Designing a minibinder against a P-loop hydrolase

The starting design is a 63-residue minibinder that lays its first helix across loops and strands of the target, a P-loop containing nucleoside triphosphate hydrolase protein from Agaricomycetidae. Every structure and outcome here is a computational prediction, not a laboratory measurement.

Target sequence: MTLNLNHAANIYLAVTLPPASSYLQQPASLGLLHPAAAHVGQVGAMPDVQLVSVPKEEWEISEAKREEILAAFRAVGRVDVQAPKQRAKRGGDEL

Starting binder: SDESSSEQVIYKNLKIDRKLEEKGLKYEDASEDIIKFIERFEENPEAFDEKKFKRFDKLVEKQ

Predicted starting complex, target first:
């Protein structure tokens, strides 16, 4: 399965749902948690991870708007913003 | 064709993060083989298929 992503127009949030979440049965309802957000679909073969889109225009309004959007989804699961990697600083260090 | 690049990278990164978290293994505590896997993945995510991720899973389970 392949999702059509438009990174030029949208920021994407990967929402990982806990095992007991009712959103596992109705993941499209995630799109109702904030007016700026829309449900996109399952991330790959991970049935507990759903992708949500937010228009860049909404995302870039302010830090307060970003936190408002994040808080809506963090209430139902773990949220990973699809941005540059945030693991330890190890890229390219062996050159 | 292009649809496999960005969403698949999201998926693959989540697979790495999830496996480490399942075992309670922080990146700074991971073995050399695990760290090299992640570094090579970050350099060229498209080269990493399901066979490589099954091997990654085994490396983490053994630690």
């Amino acid at each position: 399965m392949t999702l059509n992503l438009n990174h030029a127009a949208n920021i994407y949030l990967a929402v990982t749902l806990p095992p007991a979440s009712s959103y596992l049965q109705q993941p499209a309802s995630l799109g109702l948690l904030h007016p700026a957000a829309a449900h996109v679909g399952q991330v790959g073969a991970m049935p507990d991870v759903q992708l949500v889109s937010v228009p860049k225009e909404e995302w870039e309004i302010s830090e307060a708007k970003r936190e408002e959007i994040l808080a809506a989804f963090r209430a139902v699961g773990r949220v990973d913003v699809q941005a540059p990697k945030q693991r330890a600083k190890r890229g390219g260090d062996e050159l | 064709s292009d649809e496999s690049s960005s969403e698949q990278v999201i998926y693959k990164n989540l697979k790495i993060d999830r496996k480490l978290e399942e075992k309670g293994l922080k990146y700074e505590d991971a073995s050399e083989d695990i760290i090299k896997f992640i570094e090579r993945f970050e350099e060229n995510p498209e080269a990493f298929d399901e066979k490589k991720f099954k091997r990654f899973d085994k490396l983490v389970e053994k630690q």

Binder Tyr11, Leu14, Lys15 and Arg18 gather around target Met46, while binder Glu7 hydrogen bonds to the backbone of target Gly44. Salt bridges join binder Arg18 to target Asp48, binder Glu21 to target Arg78, and binder Asp17 and Glu42 to target Arg87. Each round edits the current lead, the best binder so far.

In round 1, under p.Glu7Arg, p.Ile10Leu and p.Ile16His, the predicted affinity moves downward. Binder Glu7 normally touches target Leu3 and Leu5 besides bonding to Gly44, binder Ile10 meets target Gln82, and binder Ile16 has no regular partner. The variant cannot be placed reliably. Charge reversal at position 7 is a plausible cause, though the edits cannot be separated.

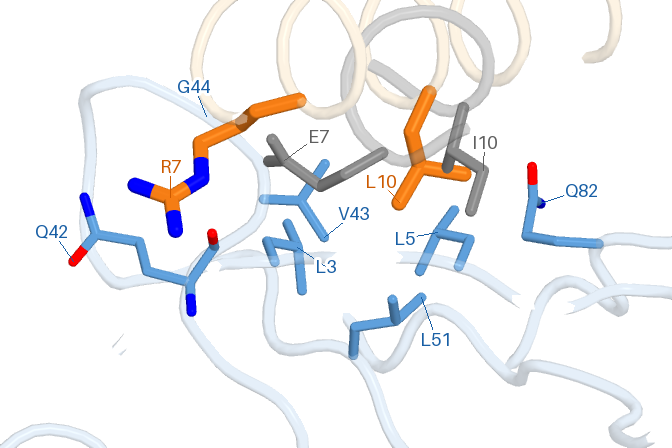
The edits p.Glu7Arg and p.Ile10Leu, with old side chains gray, new ones orange, and target residues including Leu3, Leu5, Gly44 and Gln82 blue. Each close-up shows one of several predicted models, with close polar atoms joined by dashes; the discussion ignores those that don't recur across predictions.

In round 2, where p.Asp2Pro and p.Tyr27Leu are made, the modelled affinity climbs. Neither original loop residue holds the target, nor does Pro2, but Leu27 rests against target Arg87 and Leu95. The binder shifts, and target Arg87 gains packing from binder Ile38 and hydrogen bonds involving backbone with binder Asn13 and Glu42. Better enclosure of this arginine may explain the gain. Both edits enter the current lead.

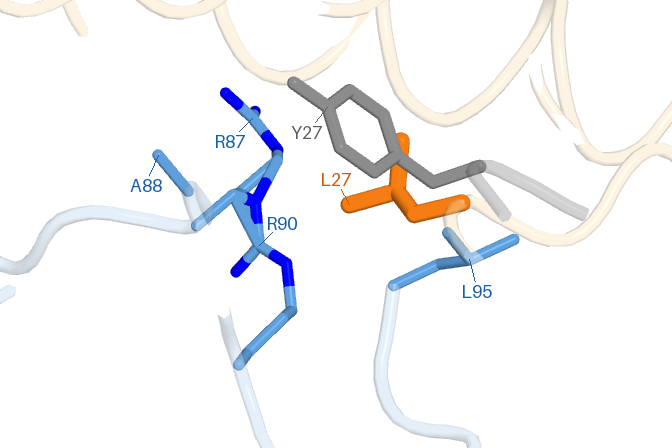
The edit p.Tyr27Leu with target Arg87, Ala88, Arg90 and Leu95.

In round 3, p.Ser5Pro is predicted to improve binding. The loop serine has no lasting contact, whereas proline lies against target His7, Gln82 and Ala83 and hydrogen bonds to that histidine through its backbone. Binder Ser4, Glu7 and Ile10 also gain contacts with target His7, Leu3 and Val43, respectively. Proline's ring restricts the backbone, so it may steady the loop while supplying packing surface. The edit is kept.

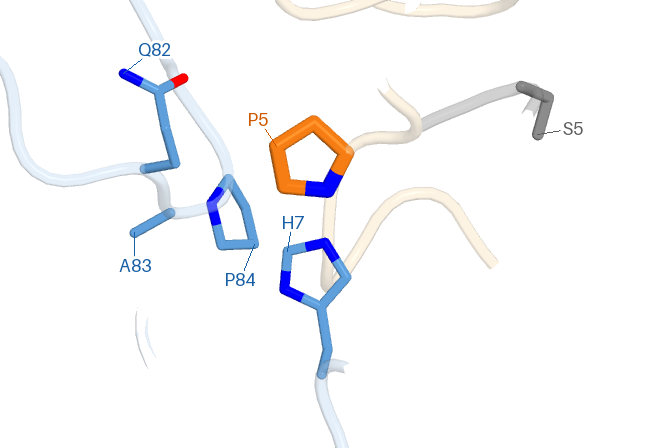
The edit p.Ser5Pro, with the old binder laid onto the new pose, beside target His7, Gln82, Ala83 and Pro84.

Under round 4's p.Asp17Trp and p.Glu21Gln, the computed affinity moves sharply downward. In the current lead, Asp17 pairs with target Lys85 and Arg87, and binder Glu21 with target Arg78. Both replacements are neutral, and no dependable pose emerges. Lost charge pairing is a likely reason, perhaps compounded by tryptophan's bulk.

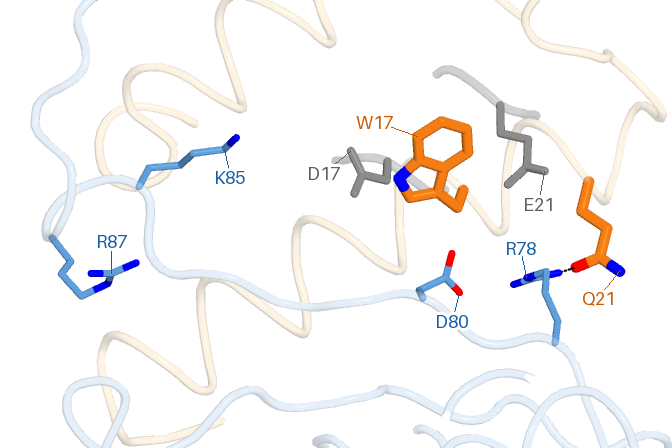
The edits p.Asp17Trp and p.Glu21Gln with target Arg78, Asp80, Lys85 and Arg87.

Where p.Pro5Ser, p.Glu7Leu and p.Arg18Lys are made, in round 5, the predicted affinity falls steeply. Serine gives up the ring that meets target His7, and a leucine side chain cannot hydrogen bond to the target backbone at Leu3 and Gly44. Lysine keeps its charge but may not reproduce arginine's fit with target Met46 and Asp48. With the variant's placement uncertain, these remain inferences.

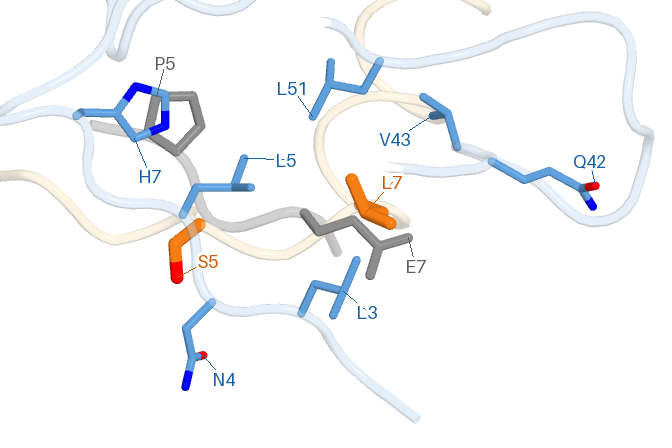
The edits p.Glu7Leu and p.Pro5Ser with target residues including Leu3, Leu5, His7 and Val43.

In round 6, p.Leu14Thr is expected to impair binding severely. Leu14, on the first helix, sits against target Val43, Met46 and Val49, and with threonine the binder finds no convincing position. A shorter, more polar side chain probably covers this hydrophobic patch poorly, and threonine is also less suited to a helix.

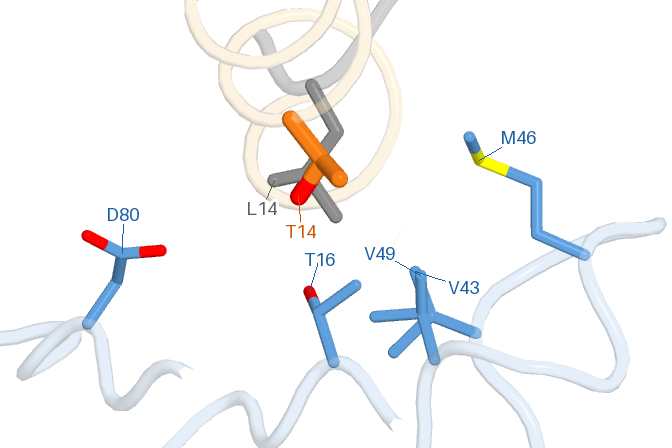
The edit p.Leu14Thr with target residues including Val43, Met46 and Val49.

Under p.Glu3Asn and p.Glu39Asp, in round 7, the modelled affinity hardly moves. Binder position 3 goes from grazing target Ala83 and Pro84 to resting on the latter. Position 39, on the second helix, trades a faint touch of target Lys89 for contact with target Arg90. Binder Pro5, Glu7 and Ile16 lose contacts, so gains and losses may cancel. Neither edit is kept.

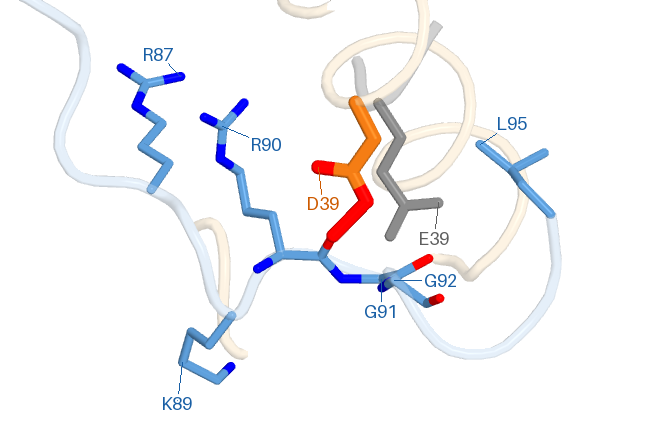
The edit p.Glu39Asp with target residues including Arg87, Lys89 and Arg90.

In round 8, where p.Asn13Glu is made, the computed affinity drops. Asn13, on the first helix, hydrogen bonds to target Arg87, while glutamate merely leans on it, and binder Ile16 loses touch with it too. An acid beside an arginine looks attractive, but no salt bridge appears. The shorter amide seems to have the better geometry.

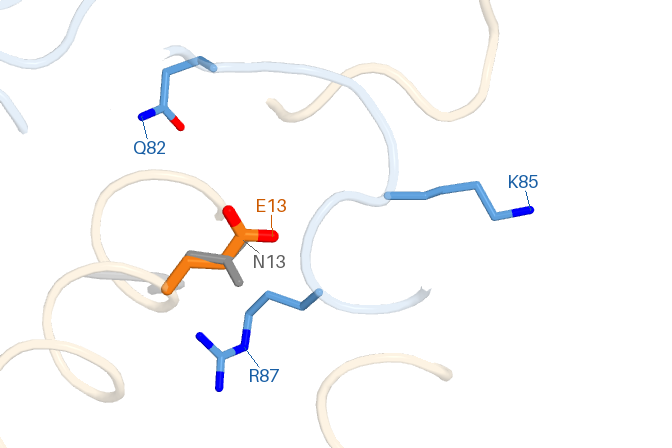
The edit p.Asn13Glu with target Gln82, Lys85 and Arg87.

In round 9, p.Gln8Met makes essentially no difference to predicted binding. Although position 8 belongs to the binding helix, neither side chain engages the target consistently, which probably explains the tolerance. The current lead retains glutamine.

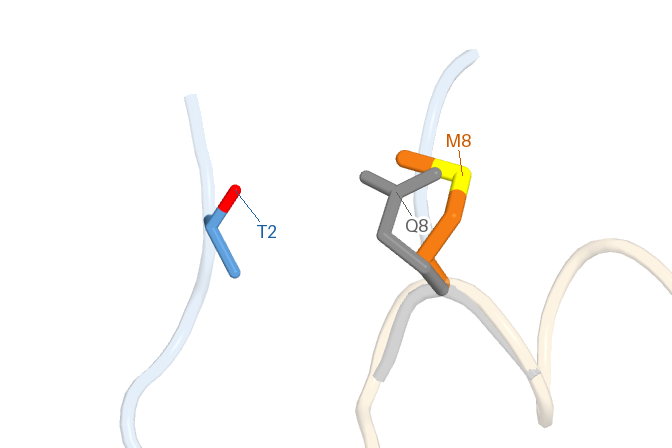
The edit p.Gln8Met with target Thr2.

Under p.Asp17Phe, in round 10, the predicted affinity moves downward. The salt bridges to target Lys85 and Arg87 vanish, and the ring finds no stable partner. Binder Ile10 also leaves target Val43 and Leu51, and binder Asn13 loses its backbone hydrogen bond. This single edit suggests that the small acid at position 17 matters in its own right.

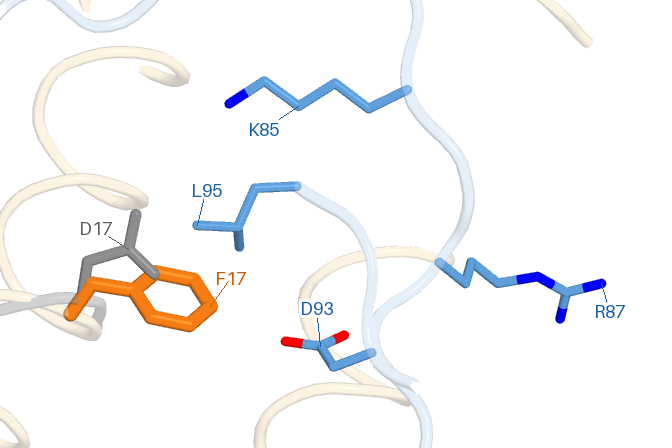
The edit p.Asp17Phe with target Lys85, Arg87, Asp93 and Leu95.

Where p.Glu7Pro is made, in round 11, the modelled affinity declines. Proline touches target Leu3 and Leu5 but lacks glutamate's hydrogen bonds to the backbone of target Leu3 and Gly44. Nonpolar contact apparently cannot replace those bonds, and proline may also disturb the first helix.

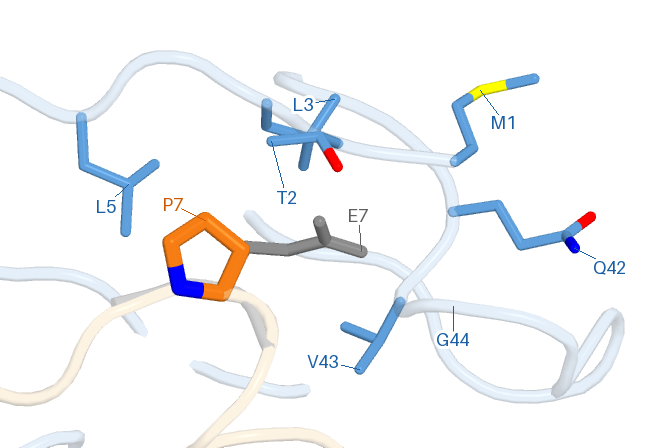
The edit p.Glu7Pro with target residues including Leu3, Leu5 and Gly44.

In round 12, p.Tyr11Asn is predicted to impair binding greatly. From the first helix, tyrosine spreads across the target loop from Val43 to Met46, while the asparagine variant has no trustworthy pose. A broad aromatic ring can cover backbone and small side chains, which a short amide probably cannot do.

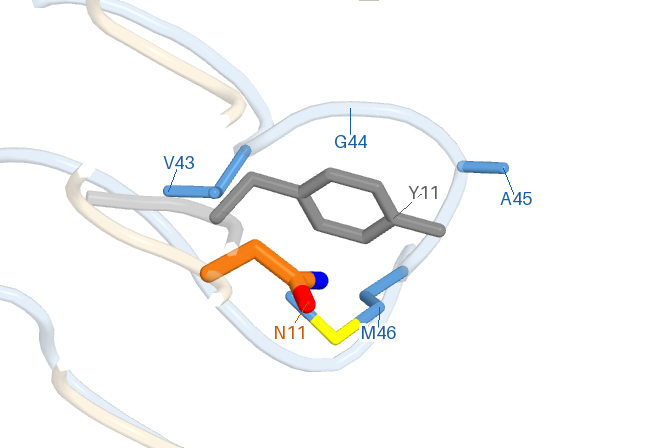
The edit p.Tyr11Asn with target Val43, Gly44, Ala45 and Met46.

Under round 13's p.Pro2Asp, p.Pro5Ser and p.Ala30Leu, the computed affinity moves far downward. Binder position 2 loses its light touch on target Pro84, position 5 lets go of target His7, Gln82 and Ala83, and binder position 30 engages nothing either way. The pose changes, costing binder Ser4 and Asn13 contacts as well. This agrees with round 3 on the value of Pro5, although the other edits may contribute.

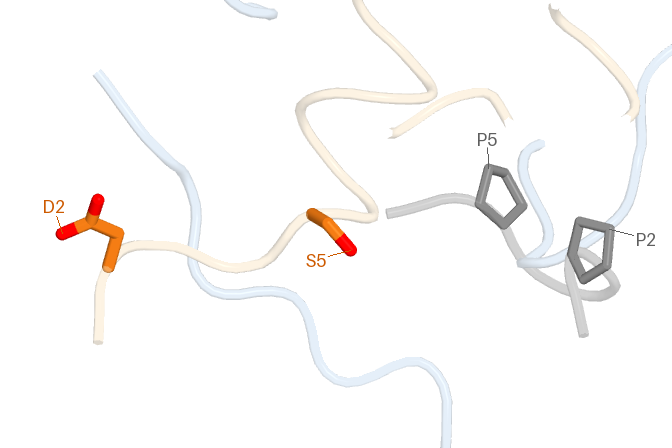
The edits p.Pro5Ser and p.Pro2Asp, with the old binder laid onto the new pose and no target residue near enough to draw.

In round 14, where p.Glu3Pro, p.Ser4Pro and p.Glu32Asp are made, the predicted affinity climbs. Binder position 3 still brushes target Pro84, position 4 still meets target His7, and position 32, on the second helix, remains unengaged. The contacts do not explain the gain, though consecutive prolines may stiffen the loop. All three edits are carried forward.

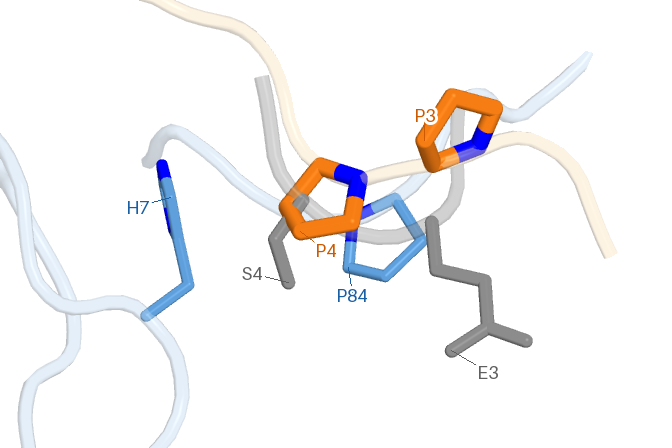
The edits p.Ser4Pro and p.Glu3Pro with target His7 and Pro84.

In round 15, p.Asn44His is expected to leave binding about the same. Neither residue at this binder loop position has a persistent target contact, so there seems little to gain or lose. The current lead stands.

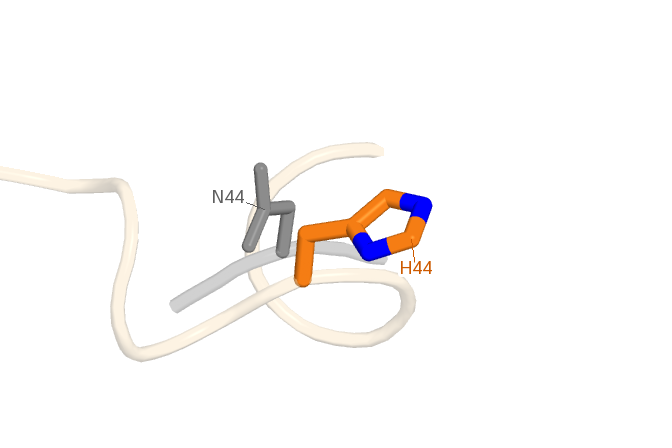
The edit p.Asn44His, with no target residue close enough to show.

Under p.Pro2Glu, p.Pro4Asp and p.Glu7Leu, in round 16, the modelled affinity moves steeply downward. Binder position 2 loosens its contact with target Pro84, while position 4 stays on target His7. Binder Leu7 touches target Leu3 and Val43 but forfeits the bond to Gly44. Binder Pro5 picks up target Pro84, yet binder Ile10 and Leu14 lose target Val43 and Val49, respectively. Both the missing hydrogen bond and a more flexible loop could be responsible.

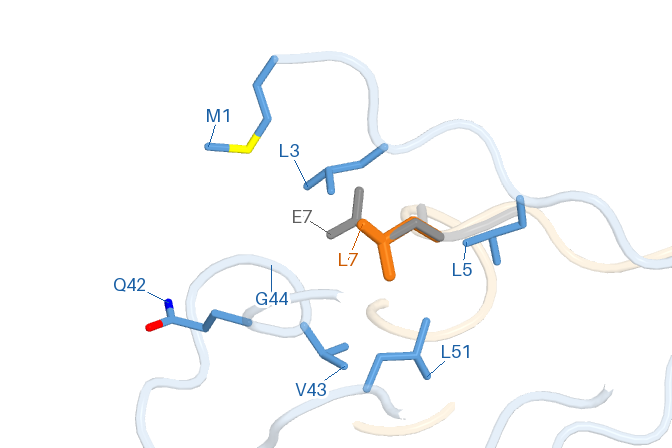
The edit p.Glu7Leu with target residues including Leu3, Val43 and Gly44.

In round 17, p.Pro4Tyr is predicted to improve binding. Proline meets only target His7, whereas tyrosine keeps that contact and extends to target Ala83 and Pro84. At this loop position, a larger surface appears to be worth more than rigidity. The edit is kept.

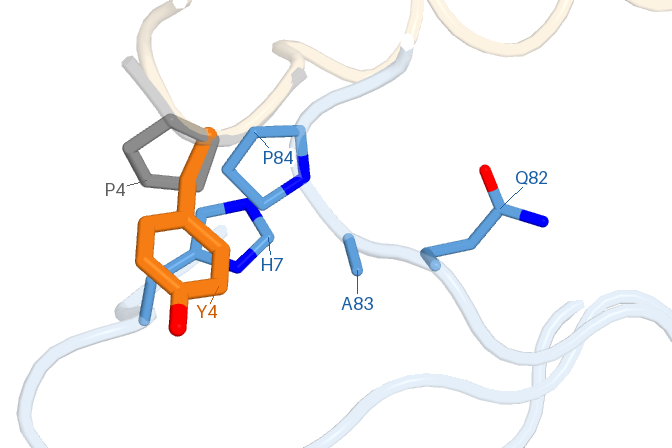
The edit p.Pro4Tyr with target His7, Gln82, Ala83 and Pro84.

The best design overall is this one, with a confidently modelled interface and far better predicted binding than the start. Relative to the starting binder, it carries p.Asp2Pro, p.Glu3Pro, p.Ser4Tyr, p.Ser5Pro, p.Tyr27Leu and p.Glu32Asp.

Final binder: SPPYPSEQVIYKNLKIDRKLEEKGLKLEDASDDIIKFIERFEENPEAFDEKKFKRFDKLVEKQ

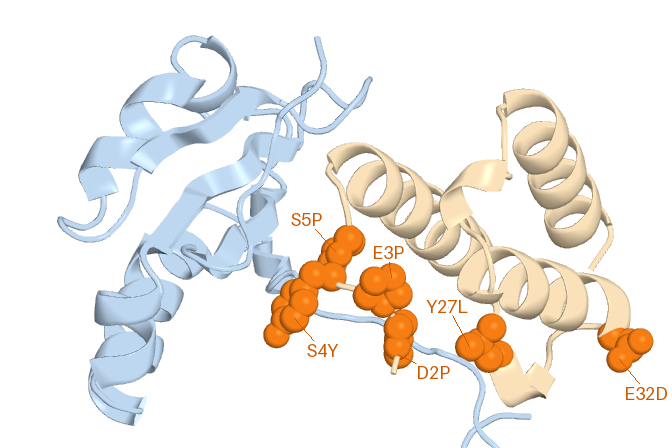
The whole final complex, with the target pale blue, the binder pale orange, and side chains that differ from the start as orange spheres.

Against this target, the predictions favor a helix with an aromatic residue at position 11 and a sizeable aliphatic one at 14, covering the patch around target Val43 and Met46. They favor specific polar partners on either side: binder Glu7 for the backbone of target Gly44, binder Asn13 for target Arg87, and binder Asp17 for target Lys85 and Arg87. Binder Arg18 and Glu21 supply further salt bridges, though neither is tested alone, and binder Leu27, Ile38 and Glu42 help surround target Arg87.

In the binder's opening loop, the predictions favor proline at 5 and a broad aromatic at 4, set in a proline-rich stretch facing target His7, Ala83 and Pro84. They argue against small polar residues at binder positions 11 and 14, an aromatic at 17, glutamate at 13, and trading the hydrogen bonding of Glu7 for nonpolar contact.